# Mutating a minibinder against a YCII-related domain-containing protein

The target is a YCII-related domain-containing protein from Uliginosibacterium sp.

Target sequence: MKYYVIESHFEKPFETFGDIVPQHRAWLQAWYDKGVLLCSGPKSDKTGGMLVGRADDISAMQALIDGDPYHRNGLARYRIQEFDAVKKAAVLEAG

Starting binder: SLRYGVIVLITQALVAARNDPELKAEIDRIYDEAMRVAPDDAERFRELKERLRRVFEEAVRRGLISGDELEEYFEDAARLAR

Predicted starting complex, target first:
Amino acid sequence: MKYYVIESHFEKPFETFGDIVPQHRAWLQAWYDKGVLLCSGPKSDKTGGMLVGRADDISAMQALIDGDPYHRNGLARYRIQEFDAVKKAAVLEAG
Amino acid sequence: SLRYGVIVLITQALVAARNDPELKAEIDRIYDEAMRVAPDDAERFRELKERLRRVFEEAVRRGLISGDELEEYFEDAARLAR
């Protein structure tokens, strides 16, 4: 199990995203429900978002990102940083 | 909406078949078509969902997912389509 920090950069102004926003939120919820995404949100400078996730390998995380409506519609590009979570909160170890 | 359910199924299929180029190509074609469907075209979205079911059935036959995972994916999509 590897952990990932995923940073996005918006390629267009957010107000132009329209109905892609709720499609993206459906995508987020699907991966929250699977426990693959742990948290996400806008960066404080509003240039994009940040996601934290976990998977067996980077190919799974890349495939997850390939399905994101923001990515698919050219609205965001992503950077993925893998790391080993050698210390983590008890809630992530439970279950 | 039916669109959200189809998006959910597509993203799950992309992860499930990430190492199978044949299935990935079909999923990519389905996603490209889904992006062109009018939001209220329920018949077209049902057709895409049926094509995705065949992709998942093939993924089960190839050992990429279990039959239980297939059922869970469709239950999740139905829940998120609301």
């Amino acid at each position: 199990m590897k952990y990932y920090v995923i940073e996005s950069h918006f390629e267009k102004p957010f107000e132009t995203f329209g109905d892609i926003v709720p499609q993206h939120r459906a995508w987020l919820q699907a991966w929250y429900d699977k426990g693959v995404l742990l948290c996400s949100g806008p960066k404080s400078d509003k240039t994009g978002g940040m996601l934290v996730g976990r998977a067996d390998d980077i190919s799974a995380m890349q495939a997850l990102i390939d399905g994101d409506p923001y990515h698919r519609n050219g609205l965001a590009r992503y950077r993925i940083q893998e790391f080993d979570a050698v210390k983590k909160a008890a809630v992530l170890e439970a279950g | 909406s039916l669109r959200y359910g189809v998006i959910v199924l597509i993203t799950q299929a992309l992860v499930a078949a990430r190492n199978d180029p044949e299935l990935k190509a079909e999923i990519d074609r389905i996603y490209d078509e889904a992006m062109r469907v009018a939001p209220d075209d329920a018949e077209r979205f049902r057709e895409l969902k049926e094509r995705l079911r065949r992709v998942f059935e093939e993924a089960v036959r190839r050992g990429l997912i279990s039959g239980d995972e297939l059922e869970e994916y469709f239950e999740d999509a139905a829940r998120l389509a609301r």

All structures and binding effects here are predictions from computer-modelled interfaces, not measurements.

## Design 1

How does binding shift, if at all, with the binder mutations Arg3 to His and Thr11 to Ser?

Predicted binding improves on the starting design, so this becomes the reference. Both positions lie in helix 1. His3 still meets target Gln23, while Ser11 keeps the hydrogen bonds to target Trp27 and Trp31 but loses threonine's packing against them. Binder Leu80 also loses its contacts, so the gain has no obvious structural explanation.

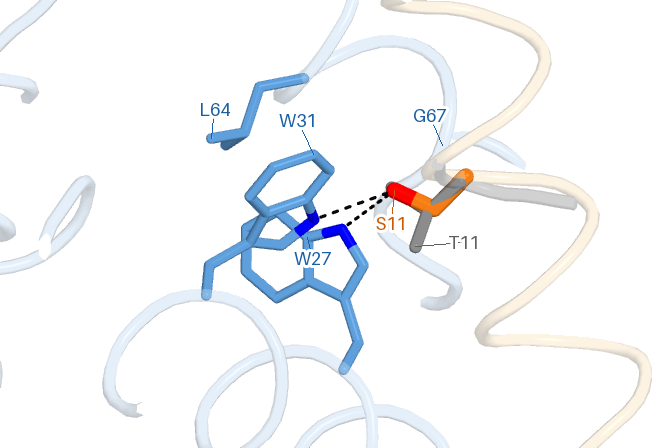
Thr11 to Ser near target Trp27 and Trp31, with the old side chain gray, the new one orange and target residues blue. Only one of the repeated predictions is pictured each time, with dashes for its possible hydrogen bonds; the text counts only contacts that most of the models share.

## Design 2

If we introduce Leu14 to Phe, should we expect improvement?

No, expect a decline. In helix 1, leucine rests against target Asp66, and phenylalanine also reaches target Ala63 and Gly67. The ring may be too bulky here, though the added contacts do not themselves explain the loss.

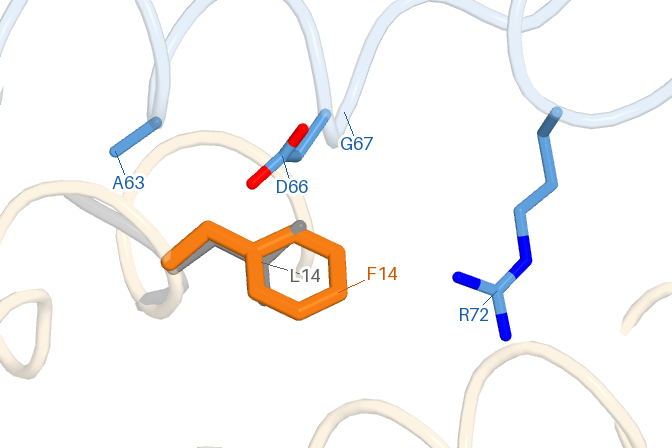
Leu14 to Phe beside target Ala63, Asp66 and Gly67.

## Design 3

Does Arg18 to Asn improve complementarity with the target?

No, predicted binding is much worse. From the loop after helix 1, arginine forms a salt bridge with target Asp57, hydrogen-bonds to Ser59 and lies along Ser59, Ala60 and Ala63. Short, neutral asparagine keeps none of this and meets target Ala26 in a different binding arrangement, suggesting that arginine anchors the binder.

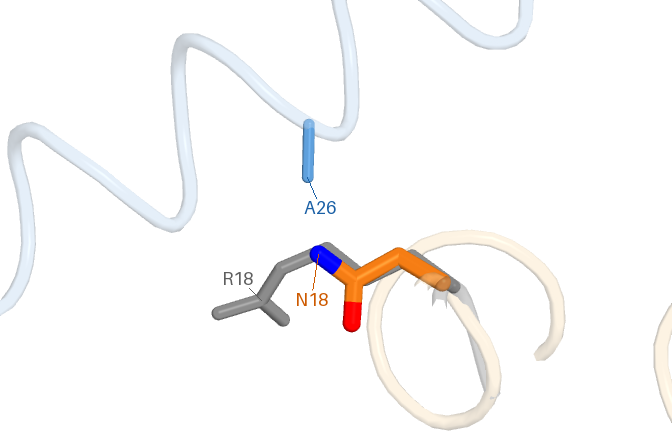
Arg18 to Asn near target Ala26, with the old binder overlaid on the new pose.

## Design 4

What outcome is expected from Leu14 to Tyr with Asp28 to Asn?

Binding is likely impaired relative to the reference. The binder docks differently, with Tyr14 against target Ala30 and Trp31 instead of Asp66. In helix 2, Asp28 has a salt bridge and a backbone hydrogen bond with target Arg72, whereas neutral Asn28 only grazes target Lys34. Either the added bulk or the lost charge could be responsible.

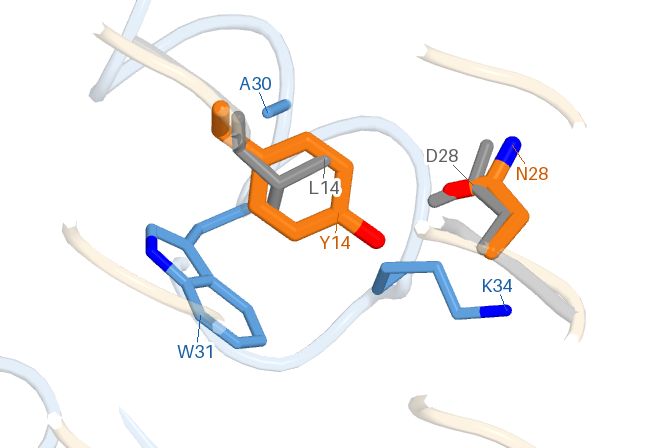
Leu14 to Tyr and Asp28 to Asn near target Ala30, Trp31 and Lys34, with the old binder overlaid on the new pose.

## Design 5

How does binding respond to Val15 to Phe, Arg18 to Ala and Asp28 to Glu?

It is predicted to fall sharply. In helix 1, Phe15 keeps valine's contacts with target Trp31 and Leu64, trading Ala63 for Val36 and Ala60. Glu28 retains the salt bridge to target Arg72 but not the backbone hydrogen bond. Ala18 loses the bonds to target Asp57 and Ser59, which design 3 makes the likeliest cause.

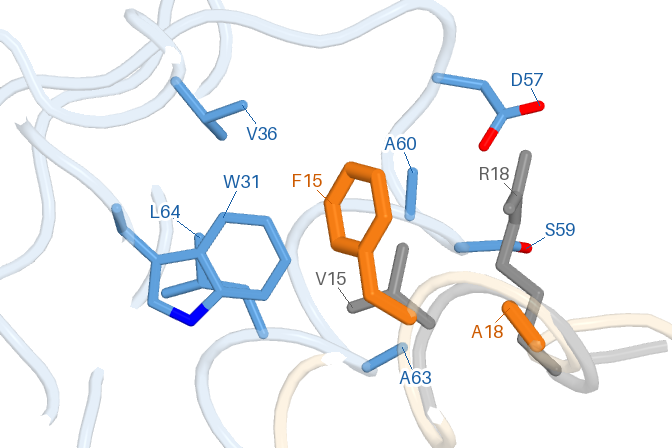
Val15 to Phe and Arg18 to Ala among target Trp31, Val36, Asp57, Ser59 and Ala60.

## Design 6

Should we expect Gln12 to Phe to improve the binder?

Yes, improvement is expected, and this becomes the reference. Glutamine in helix 1 touches only target Trp31, while phenylalanine covers Ala30, Trp31 and Lys34. The ring probably suits the nonpolar surface offered by a methyl group, an indole and lysine's carbon chain. The gain comes even though binder Glu72 loses its salt bridge to target Lys34.

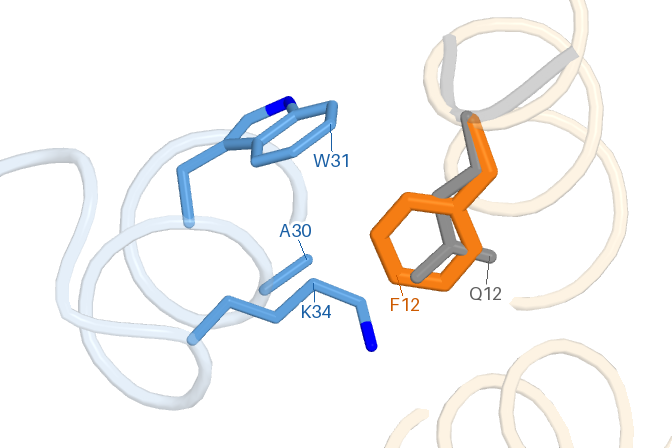
Gln12 to Phe against target Ala30, Trp31 and Lys34.

## Design 7

Do His3 to Arg and Phe12 to Ala improve the fit?

No, predicted binding worsens greatly. Arg3 still touches target Gln23 and adds a salt bridge to target Asp19. Ala12, however, leaves target Ala30 and Lys34 and only brushes Trp31. Losing the ring probably matters most, although the mutations are not separated.

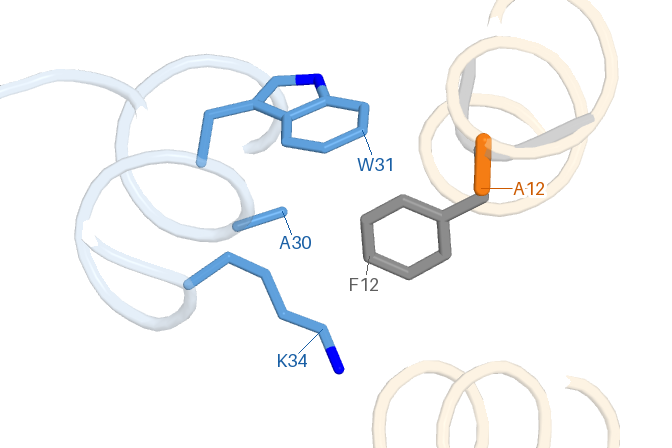
Phe12 to Ala beside target Ala30, Trp31 and Lys34.

## Design 8

What binding outcome is expected from Arg62 to Lys?

It is likely comparable to the reference, which stays in place. This helix 3 position keeps its positive charge, and neither side chain makes lasting contact with the target.

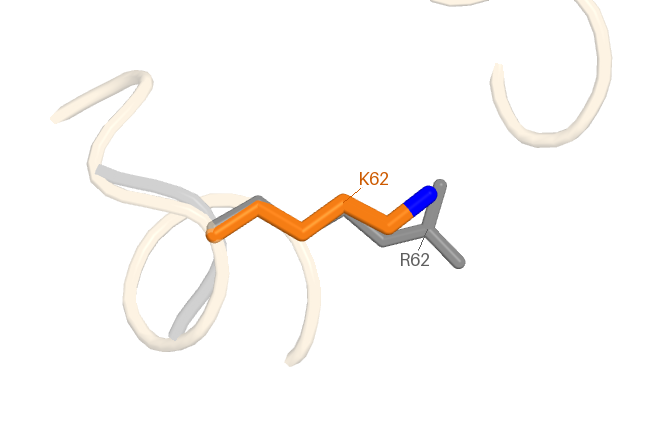
Arg62 to Lys, with no target residue near enough to show.

## Design 9

Which way, if any, does binding move with Tyr4 to Phe, Phe12 to Arg and Arg18 to Trp?

It moves steeply downward in the prediction. In helix 1, Phe4 keeps tyrosine's contacts with target Pro22, Gln23 and Ala26. Arg12 gains a salt bridge to target Asp33 but leaves Trp31 and Lys34. Trp18 lies against target Trp31, Ser59, Ala60 and Ala63 without arginine's polar bonds, and the binder slides. The new contacts apparently cannot replace those lost at positions 12 and 18.

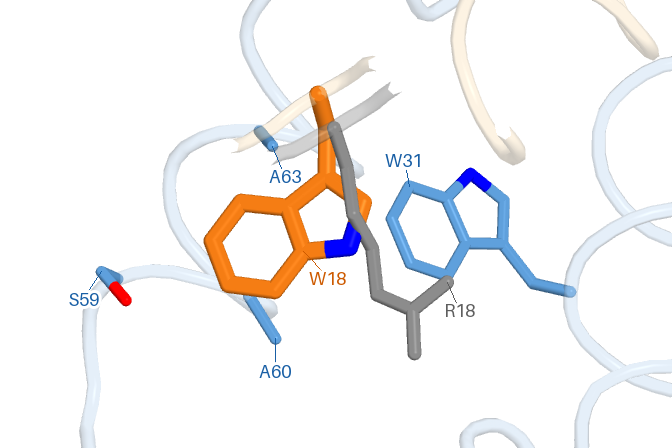
Arg18 to Trp near target Trp31, Ser59, Ala60 and Ala63, with the old binder overlaid on the new pose.

## Design 10

If we introduce His3 to Gln, Val8 to Ala and Tyr73 to Asp, should we expect improvement?

Yes, better binding is predicted, and all three carry forward into the new reference. Gln3 stays against target Gln23, which binder Ile7 now also reaches. In helix 1, Ala8 gives up valine's packing against target Ala26 and Ala30, only skimming the latter. In helix 4, Asp73 replaces tyrosine's packing against target Lys34 with a salt bridge. That charge pairing plausibly helps, but no mutation can be credited alone.

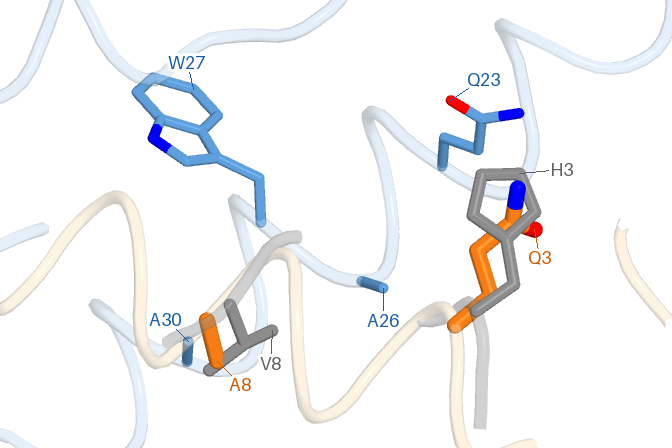
Val8 to Ala and His3 to Gln near target Gln23, Ala26 and Ala30.

## Design 11

Do Arg18 to Glu, Glu69 to Asp and Asp73 to Tyr improve complementarity?

No, modelled binding is far poorer. The binder settles in another orientation, with Glu18 at target Ala26 and Tyr73 at target Arg72, their former salt bridges gone. Position 69 in helix 4 has no stable target contact either way. A negative charge at position 18 would probably be repelled by target Asp57.

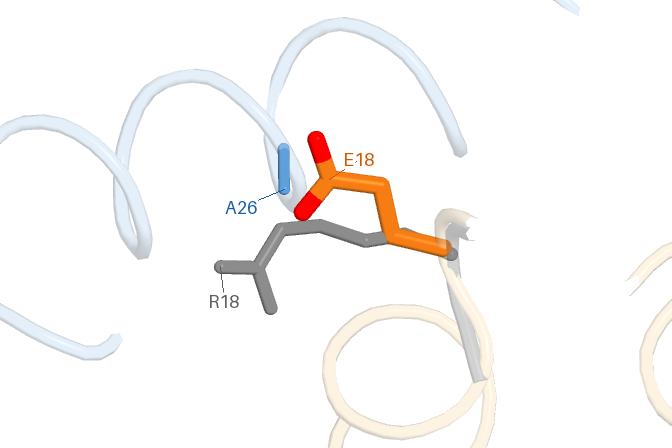
Arg18 to Glu near target Ala26, with the old binder overlaid on the new pose.

## Design 12

What should we expect from Asp76 to Tyr?

Binding is likely similar to the reference, and the mutation is not kept. This helix 4 residue trades a salt bridge with target Lys34 for packing against Ala30 and Asp33 and a hydrogen bond to Asp33. Binder Leu80 loses touch with target Gln29 and Ala30, and the gains and losses seem to cancel.

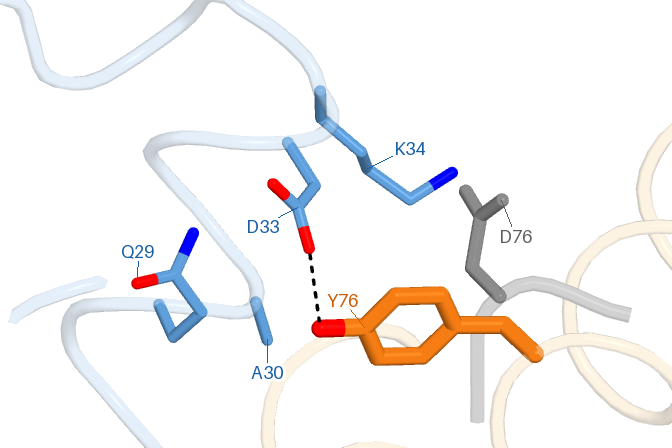
Asp76 to Tyr near target Ala30, Asp33 and Lys34.

## Design 13

How does binding shift, if at all, with Tyr31 to Leu and Asp32 to Thr?

It is predicted to drop a long way. In helix 2, Tyr31 hydrogen-bonds to the backbone of target Gly67 and lies against Gly67 and Arg72, while Asp32 forms a salt bridge with Arg72. Neither replacement holds a contact, the binder moves, and its Asp28 loses the backbone hydrogen bond. Removing the ring, hydroxyl and charge together probably loosens this helix's grip.

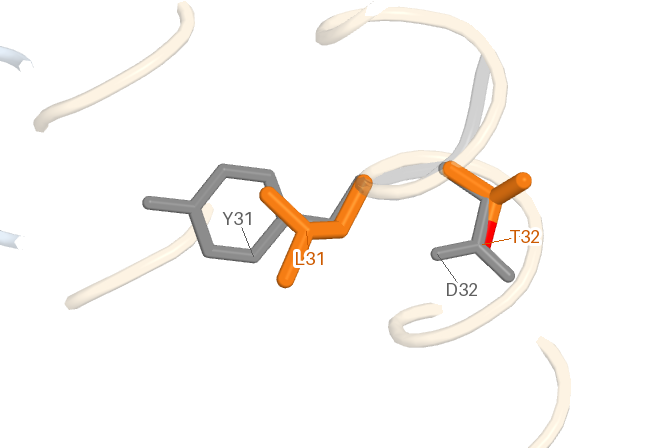
Tyr31 to Leu and Asp32 to Thr, with the old binder overlaid on the new pose and no target residue near enough to show.

## Design 14

Should we expect improvement from Ala8 to Asn, Leu14 to Asn and Asp32 to Trp?

No, expect a large decline. Asn8 sits more fully against target Ala30, and Asn14 exchanges contact with target Asp66 for a hydrogen bond to the Ala63 backbone. Trp32 touches target Arg72 but cannot form aspartate's salt bridge, and binder Asp28 loses its backbone hydrogen bond. A weaker hold on Arg72 may contribute, as in design 13.

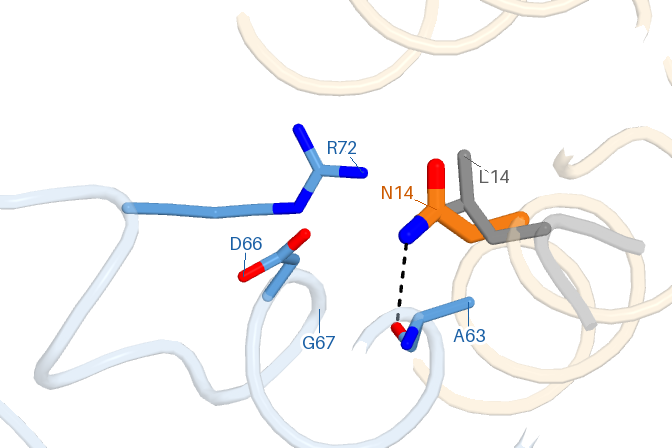
Leu14 to Asn beside target Ala63, Asp66 and Gly67.

## Design 15

Do Phe12 to Pro, Leu14 to Glu and Asp28 to Leu improve the fit?

No, predicted binding is much worse, and the binder cannot be placed reliably, so explanations rest on the old contacts. Proline removes the aromatic ring and may distort helix 1, glutamate puts like charge beside target Asp66, and leucine cannot form a salt bridge with target Arg72.

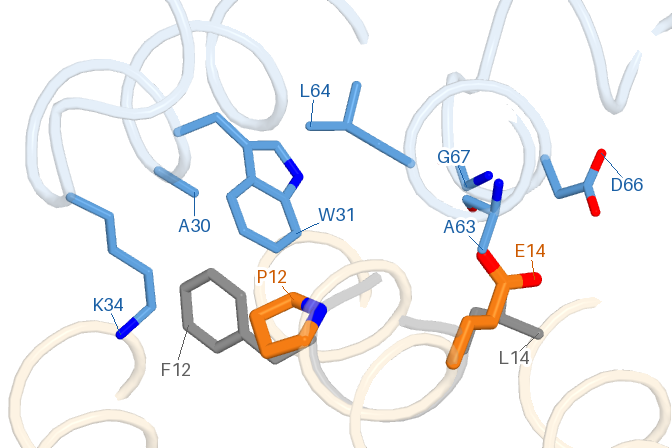
Leu14 to Glu and Phe12 to Pro, overlaid on the earlier design's pose near target Ala30, Trp31, Lys34 and Asp66.

## Design 16

What outcome is expected from Arg18 to Leu with Asp76 to Asn?

Binding is likely severely impaired, and no dependable complex emerges. The mutations remove the charges that pair with target Asp57 and Lys34. Because design 12 tolerates losing Asp76, the missing arginine is the stronger suspect.

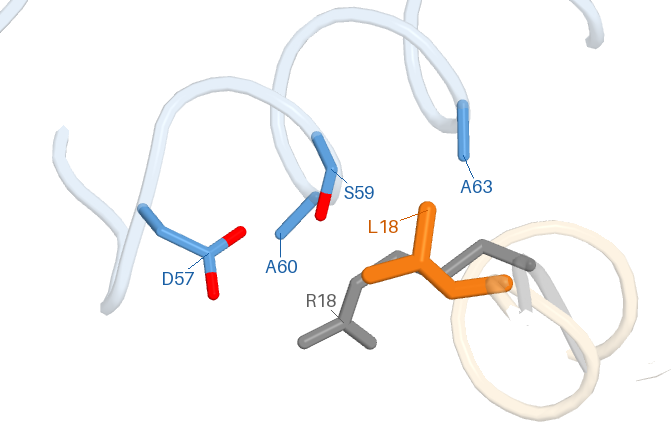
Arg18 to Leu, overlaid on the earlier design's pose near target Asp57, Ser59, Ala60 and Ala63.

## Design 17

How does binding respond to Phe12 to Tyr?

Predicted binding hardly moves, so the reference keeps phenylalanine. Tyrosine covers the same target residues, Ala30, Trp31 and Lys34, and adds a hydrogen bond to the Ala30 backbone. The shared ring appears to do the work.

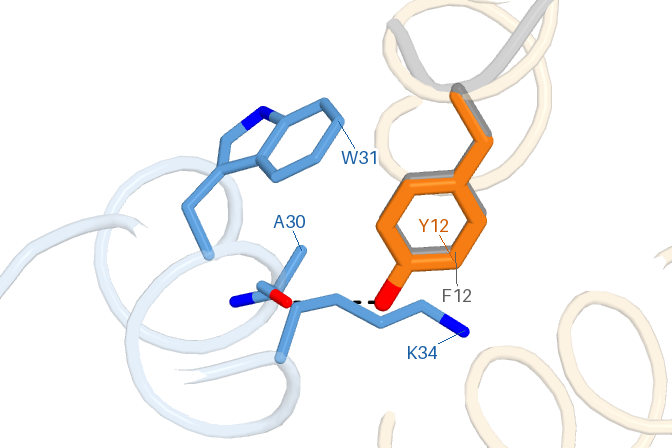
Phe12 to Tyr against target Ala30, Trp31 and Lys34.

## What the predictions favor

Design 10 is the best overall, with a confidently modelled interface and much better predicted binding than the start. It carries Arg3 to Gln, Val8 to Ala, Thr11 to Ser, Gln12 to Phe and Tyr73 to Asp.

Final binder: SLQYGVIALISFALVAARNDPELKAEIDRIYDEAMRVAPDDAERFRELKERLRRVFEEAVRRGLISGDELEEDFEDAARLAR

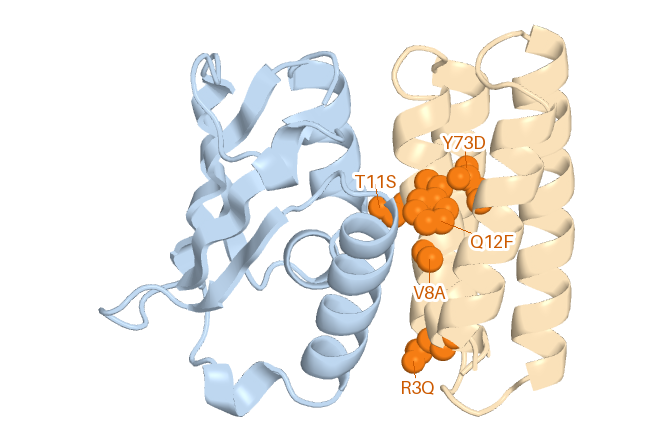
The final complex, with the target pale blue, the binder pale orange and side chains that differ from the start as orange spheres.

The predictions favor a binder that surrounds target Trp31 with an aromatic ring at position 12, a small hydroxyl side chain at 11 and nonpolar valine at 15. They favor arginine at 18, long and positive, to reach target Asp57 and Ser59. Around target Arg72 they favor Tyr31 with acidic residues at 28 and 32, though that evidence comes from combined mutations. An acid at 73 appears to suit target Lys34, while 76 accepts aspartate or tyrosine.

The changes to avoid are replacing Arg18, removing the ring at 12, weakening the contacts with target Arg72, and swapping Leu14 for an aromatic or, less certainly, a polar residue.